Tuning a nanobody against enamine/imine deaminase

The starting design is a 126-residue nanobody modelled against enamine/imine deaminase, which it meets mainly through its CDR3 loop, with help from CDR1. Every structure and binding change described here is a computational prediction, not an experimental observation.

Target sequence: MSSELKKLGGSKRFSAIAIHNDVVHLAGQVSQLVEGDITEQSKDVFAKVDSLLAEAGTTRENVFSVQIWLADMREYDEMNKVWDAWVADLNAAPTRVCVEARMAKPHYKIEVLVLAAL

Starting nanobody: EVQLVESGGGLVQPGGSLRLSCAASGRGLSNYIIAWFRQAPGQEREFVAGINLGDGSTLYADSVRGRFTNSRDNSKNTLYLQMNSLRAEDTAVYYCAATVPYGDPDSPPYYEYFYWGQGTLVTVSS

The two are predicted to dock like this:
């Protein structure tokens, strides 16, 4: 067995976590809050990211790449308020991209893809 | 790390009621879904009911809908499964399980769960 590849959680369709070469890959995270505004959905999404990082054996400090999709870029500043709080205590924020996209369900306002080191 | 401890199993007559408890502990529990599964001898483990600790939403297997109710004690991270109108086919070991939900179209019965309790036996017989 050369390098370890671990896949954890999720469903038959895809894994919630993949770990390979000391890199943690989280599945894209969306909010469970159907009626949530961008602030509520963003808080929910980042809390879920924290929980999945812990399940993978790492922490928010070790996140090095984040991709953010917003349904509506007019909500960018409000999302950033949540983001700024999420990264406030880190030694350094991860790399980031934020763009607009239509997501899998019409009520999703935000989807987040995270890479972290172990 | 999440720890789950079931209790409340026992022997009950058909048509009777029983209340199972799942005591949950760990960091970030509000981000998890807690589900009950059951396994009868010689059968595959099956989903019974789930509750999302973040928004309080619930889901029930068709076989128990209307008879079983999930609830929680906000102050103690204890989840309950109230089982009414019990039948012989409800006899099984009942397990509490936890995972982090995601907004994908897949639903709680099909999630892979990170944590499992040790189980509590429910026997329904006259």

Residues are numbered sequentially along each chain, not by an antibody scheme. The site combines a target loop, Gly9 to Phe14, with neighbouring strands and a helix bearing Ala47, Lys48, Ser51, Leu52 and Glu55. The binder's Asn31, Tyr32, Val100, Pro101 and Tyr115 meet the helix, its Tyr102, Asp104, Asp106 and Glu112 meet the loop, and its Phe114 bridges the two. Each variant makes one change to the baseline, the best design so far.

Phe114Asp, in CDR3, is predicted to weaken binding. The phenylalanine ring rests against the target's Leu8, Gly9, Ile17, Leu52 and Glu55, and with aspartate the model finds no reliable placement for the nanobody. A short, charged side chain probably suits neither this largely hydrophobic patch nor the nearby acid. Phe114 stays.

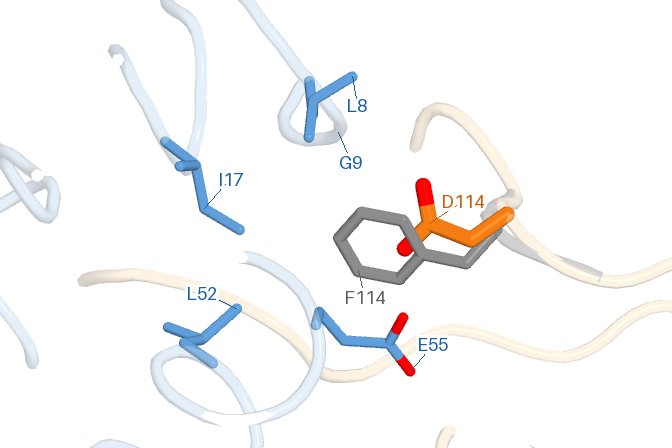
Phe114Asp laid onto the earlier pose near target Leu8, Ile17, Leu52 and Glu55, with the old side chain gray, the new one orange and target residues blue. Only one of the repeated predictions is pictured each time, with dashes for its possible hydrogen bonds; the description keeps to bonds found in a majority of the models.

Tyr102Thr, also in CDR3, scores above the baseline. Tyrosine lies against the target's Gly10 and Phe14 and hydrogen-bonds to Ser11. Threonine gives up the Gly10 and Ser11 contacts and sits against Phe14 and Ala16, while the binder's Asn52, in CDR2, gains a hydrogen bond to target Gln32. A smaller side chain may let the nanobody settle more comfortably. The change is carried forward.

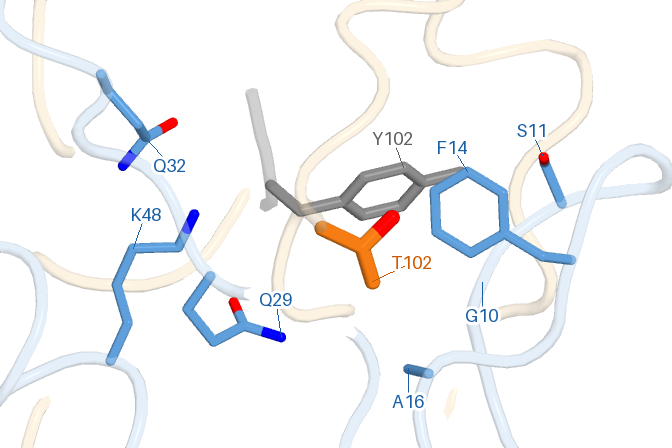
Tyr102Thr with target Gly10, Ser11, Phe14, Ala16 and Gln32.

Next door, Pro101Ser is predicted to destabilize the complex severely. Proline touches target Gln32, and its backbone hydrogen-bonds to Lys48; the serine variant has no dependable pose. Serine has the same backbone carbonyl, so the likelier loss is the proline ring, which restricts the backbone and may hold CDR3 in shape. Pro101 is retained.

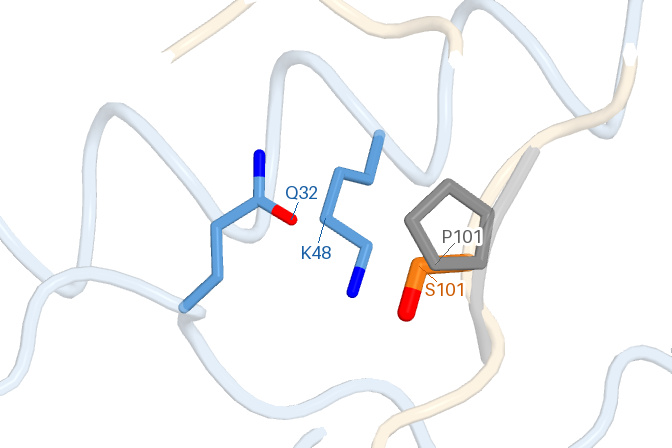
Pro101Ser with target Gln32 and Lys48.

Tyr110Phe scores about level with the baseline. Either ring at this CDR3 position only grazes the target's Gly10, Ser11 and Lys12, so the tyrosine hydroxyl appears to contribute little. The change is not adopted.

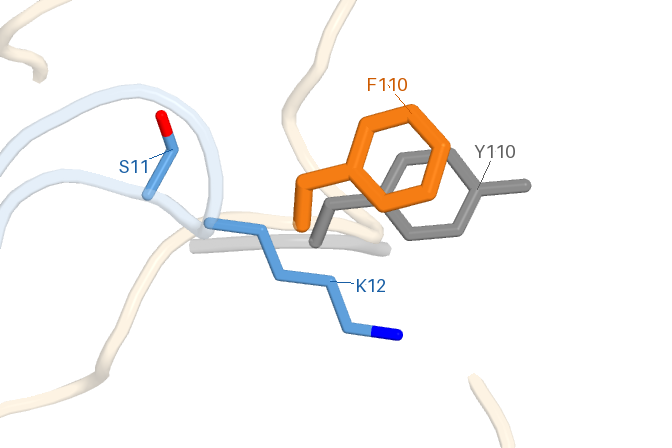
Tyr110Phe with target Ser11 and Lys12.

Glu112Leu, further along CDR3, underperforms badly in silico. Glutamate lies against target Gly9 and forms a backbone-to-backbone hydrogen bond with Gly10, whereas leucine leaves the pose uncertain. Leucine could in principle make that bond too, so the contacts do not fully explain the result. A polar side chain may simply fit better beside this loop, and Glu112 stays.

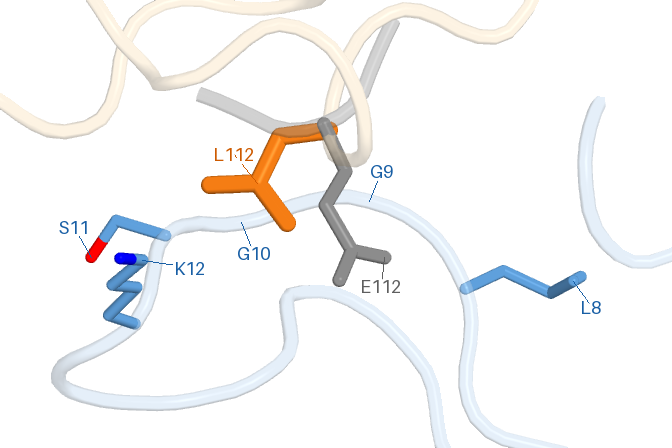
Glu112Leu laid onto the earlier pose beside the target stretch from Leu8 to Lys12.

In CDR1, Asn31Val is predicted to strengthen binding. Asparagine contacts the target helix at Ala47, Lys48 and Ser51, hydrogen-bonding to the Ala47 backbone and to Ser51. Valine loses those bonds but keeps the packing against Ala47 and Lys48. Plausibly, the alanine methyl group and the lysine's hydrocarbon stem favor a nonpolar partner, and the hydrogen bonds gain little over those available from water. Val31 joins the baseline.

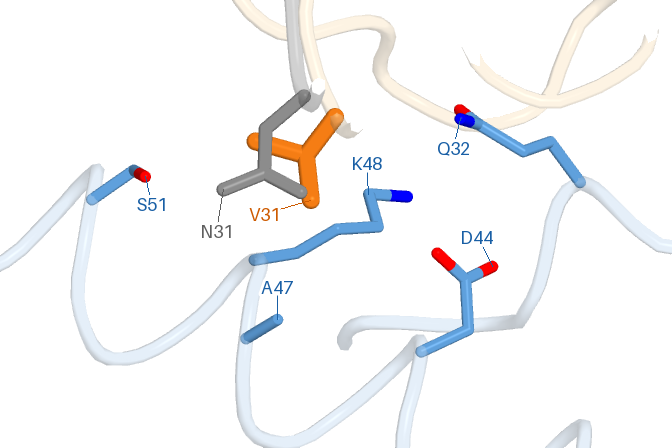
Asn31Val with target Ala47, Lys48 and Ser51.

Pro105Asp, in CDR3, scores far below the baseline. This proline has no persistent contact with the target, yet the aspartate variant cannot be placed with confidence. The effect is presumably indirect: proline may shape the loop, or another negative charge between the binder's Asp104 and Asp106 may disturb it. The change is dropped.

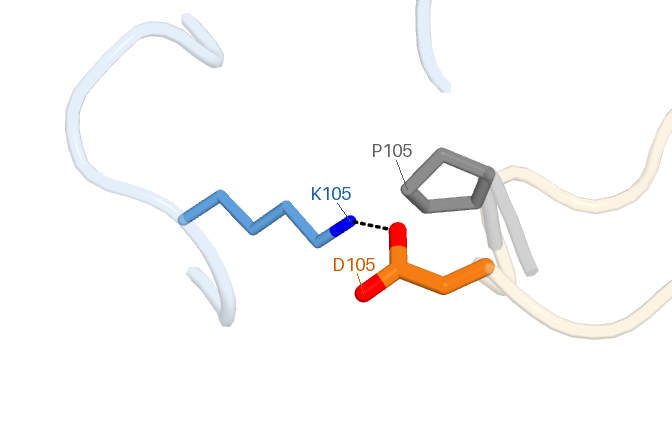
Pro105Asp with target Lys105.

Gly28Asp, in CDR1, is predicted to stabilize the complex. The glycine only brushes target Ser51, and the aspartate makes no lasting target contact. The new interaction comes from its neighbour, as the binder's Arg27 forms a salt bridge with target Glu55. Replacing a flexible glycine may bias CDR1 toward a shape that presents this arginine to the helix. Asp28 enters the baseline.

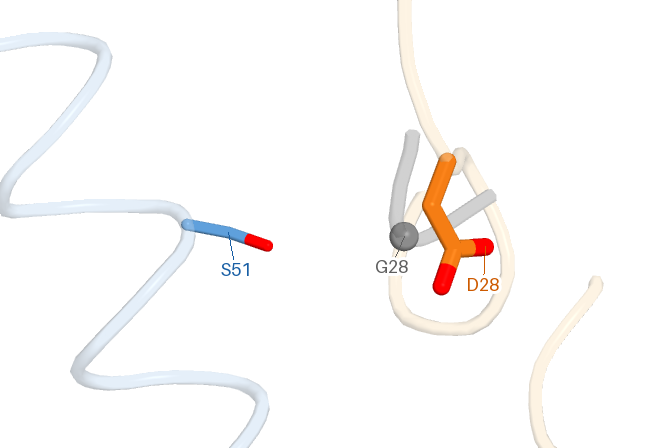
Gly28Asp with target Ser51.

Back in CDR3, Gly103Leu underperforms in silico. Glycine sits at the edge of contact with the target's Phe14, Val30 and Tyr108, while leucine leans directly on Phe14. That added packing brings no net benefit, perhaps because the loop needs a backbone conformation that glycine adopts most easily. Gly103 is kept.

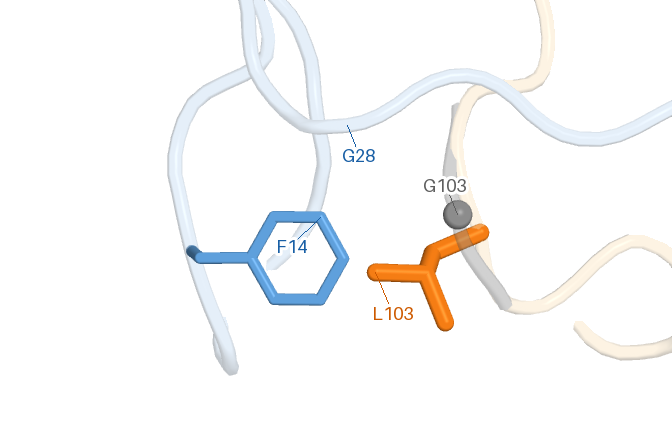
Gly103Leu with target Phe14 and Gly28.

Tyr115Leu, at the end of CDR3, is predicted to weaken binding greatly. Tyrosine both lies against target Glu55 and hydrogen-bonds to it, and the leucine variant yields no trustworthy pose. Leucine offers neither a flat ring nor a hydroxyl, and either loss could matter next to a carboxylate. Tyr115 stays.

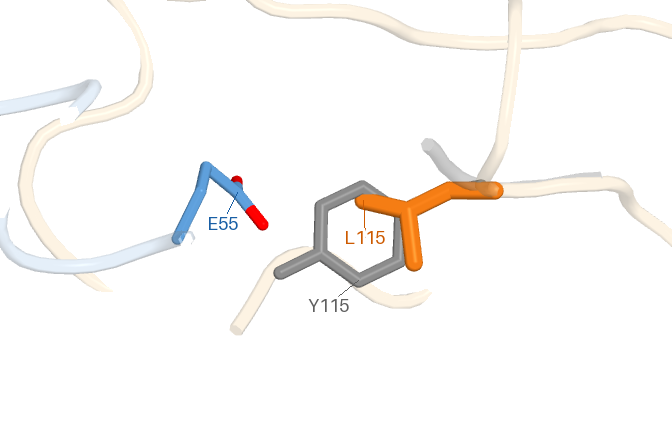
Tyr115Leu laid onto the earlier pose beside target Glu55.

Pro105Asp comes up again, now on the baseline containing Asp28, and once more scores far lower. As before, the proline has no stable target contact and the variant has no convincing pose. The repeat is consistent with a role in loop structure, and the proline remains.

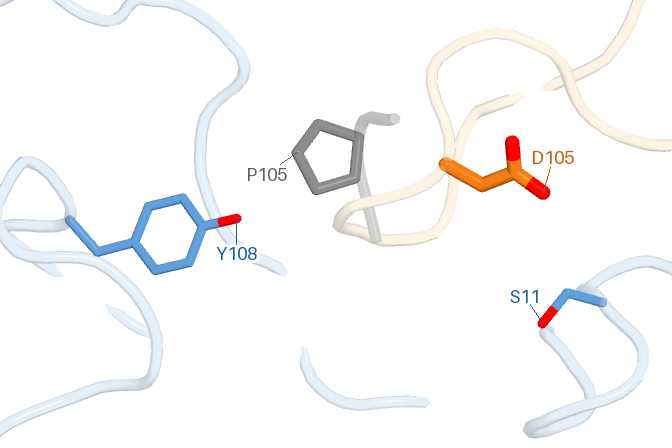
Pro105Asp with target Ser11 and Tyr108.

Asp104Gln, in CDR3, is predicted to destabilize the complex substantially. Aspartate forms a salt bridge with target Arg13 and rests on Phe14. Glutamine keeps the Phe14 contact but exchanges the salt bridge for a hydrogen bond to target Glu111. Meanwhile, the binder's Gly103 gains a backbone hydrogen bond with target Gly28, and its Val100 loses contact with target Lys48. The new bonds apparently cannot make up for the lost charge pair and packing, so Asp104 is retained.

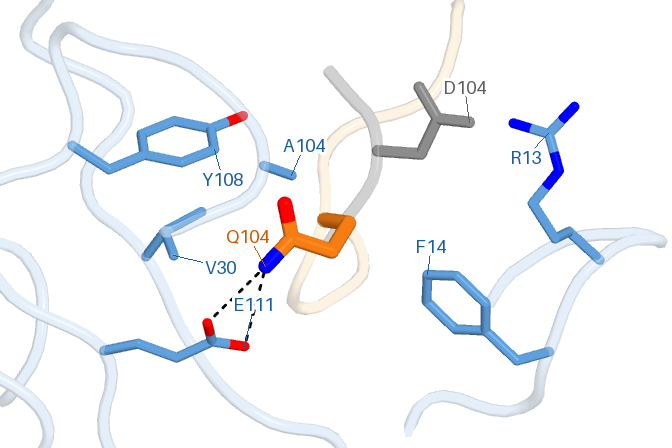
Asp104Gln with target Arg13, Phe14 and Glu111.

Phe114Ile scores well below the baseline, by a large margin. Of the target patch covered by phenylalanine, isoleucine touches only Gly9, and the pose shifts. The binder's Leu53 picks up target Gln32, and its Val100 trades target Lys48 for Glu55. Its Val31 and Tyr32 also lose their packing on target Ala47 and Ser51, respectively. Hydrophobicity alone seems insufficient without the ring's reach and flat shape, and the change is discarded.

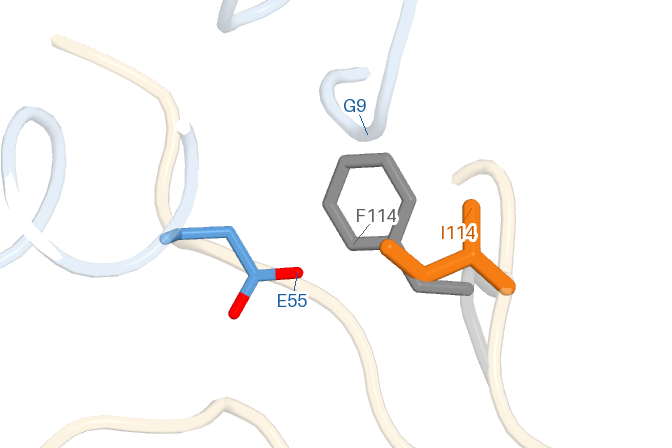
Phe114Ile with the old binder laid onto the new pose, beside target Gly9 and Glu55.

Thr102Tyr, which restores the original residue, is predicted to weaken binding. In this baseline, threonine rests on target Ala16 alone. Tyrosine touches Gly10, Phe14 and Ala16 and hydrogen-bonds to the Gly10 backbone. Despite that broader contact, the comparison again favors threonine, which stays.

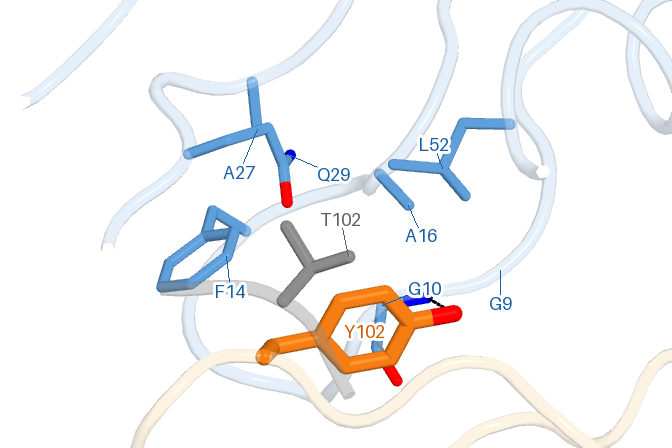
Thr102Tyr with target Gly10, Phe14 and Ala16.

Thr102Phe underperforms in silico. Phenylalanine extends beyond threonine's contact with target Ala16 to reach Gly10, Phe14 and Leu52. Since both aromatic residues trail threonine, ring bulk is a likelier drawback than the tyrosine hydroxyl. The baseline keeps Thr102.

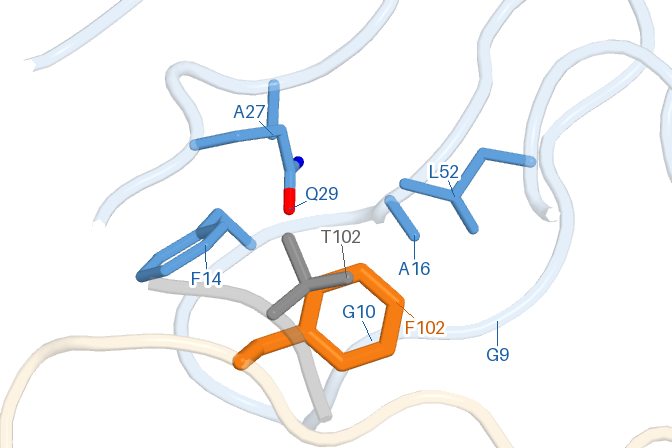
Thr102Phe with target Gly10, Phe14, Ala16 and Leu52.

Phe114Tyr is predicted to destabilize the complex sharply. It adds only a hydroxyl to the ring lying against the target's Leu8, Gly9, Ile17, Leu52 and Glu55, yet no reliable pose emerges. The patch may lack the room or a suitable partner for that group. With aspartate and isoleucine also disfavored, a close fit to phenylalanine is the simplest reading, and Phe114 remains.

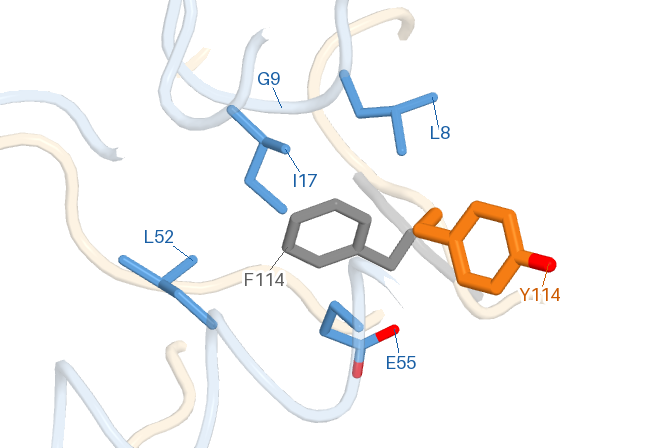
Phe114Tyr laid onto the earlier pose near target Leu8, Gly9, Ile17, Leu52 and Glu55.

Gly103Ser scores far below the baseline. Serine presses on target Val30, where glycine only skims Phe14, Val30 and Tyr108. Small serine costs more than bulky leucine, so size cannot be the whole story, and the contacts do not explain the difference. Both results fit a need for glycine's backbone freedom, and Gly103 stays.

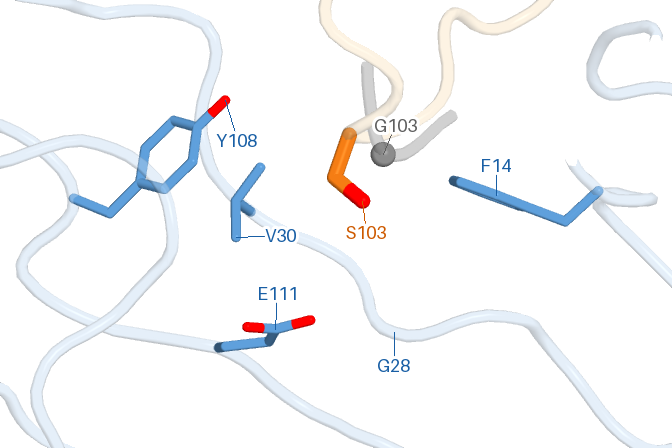
Gly103Ser with target Phe14, Val30 and Tyr108.

The best design overall carries Gly28Asp, Asn31Val and Tyr102Thr. It scores far above the starting nanobody, and its interface is predicted with confidence.

Final nanobody: EVQLVESGGGLVQPGGSLRLSCAASGRDLSVYIIAWFRQAPGQEREFVAGINLGDGSTLYADSVRGRFTNSRDNSKNTLYLQMNSLRAEDTAVYYCAATVPTGDPDSPPYYEYFYWGQGTLVTVSS

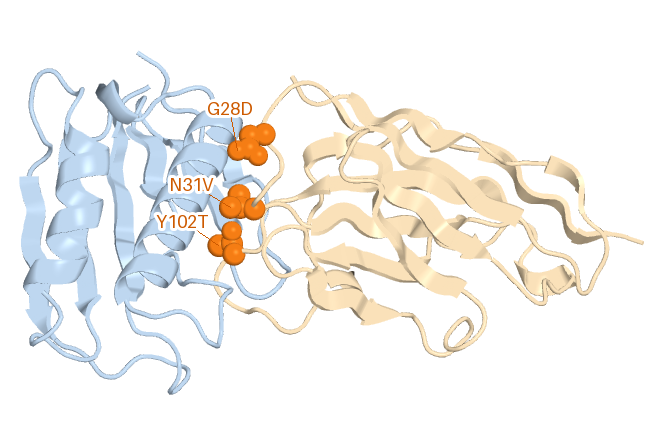
The final complex, with the target pale blue, the binder pale orange and the side chains changed by Gly28Asp, Asn31Val and Tyr102Thr as orange spheres.

For this target, the predictions favor a binder that spans the helix and the neighbouring loop. Binder position 114 wants phenylalanine against target Leu8, Ile17 and Leu52, and position 104 wants an acid facing target Arg13. Target Glu55 is met by hydrogen bonds from the binder's Tyr32 and Tyr115 and by a salt bridge from its Arg27, which appears with aspartate at position 28. Glutamate is preferred to leucine at 112, beside target Gly9 and Gly10.

Compact side chains are favored elsewhere: valine at binder position 31 against target Ala47 and Lys48, and threonine at 102 against target Ala16. The predictions argue against aromatic bulk at 102, neutralizing 104, or replacing the rings at 114 and 115. They also favor keeping the binder's Pro101, Gly103 and Pro105, which probably shape CDR3. Here, added contacts do not guarantee a better predicted complex, and a residue that hardly meets the target can still be costly to change.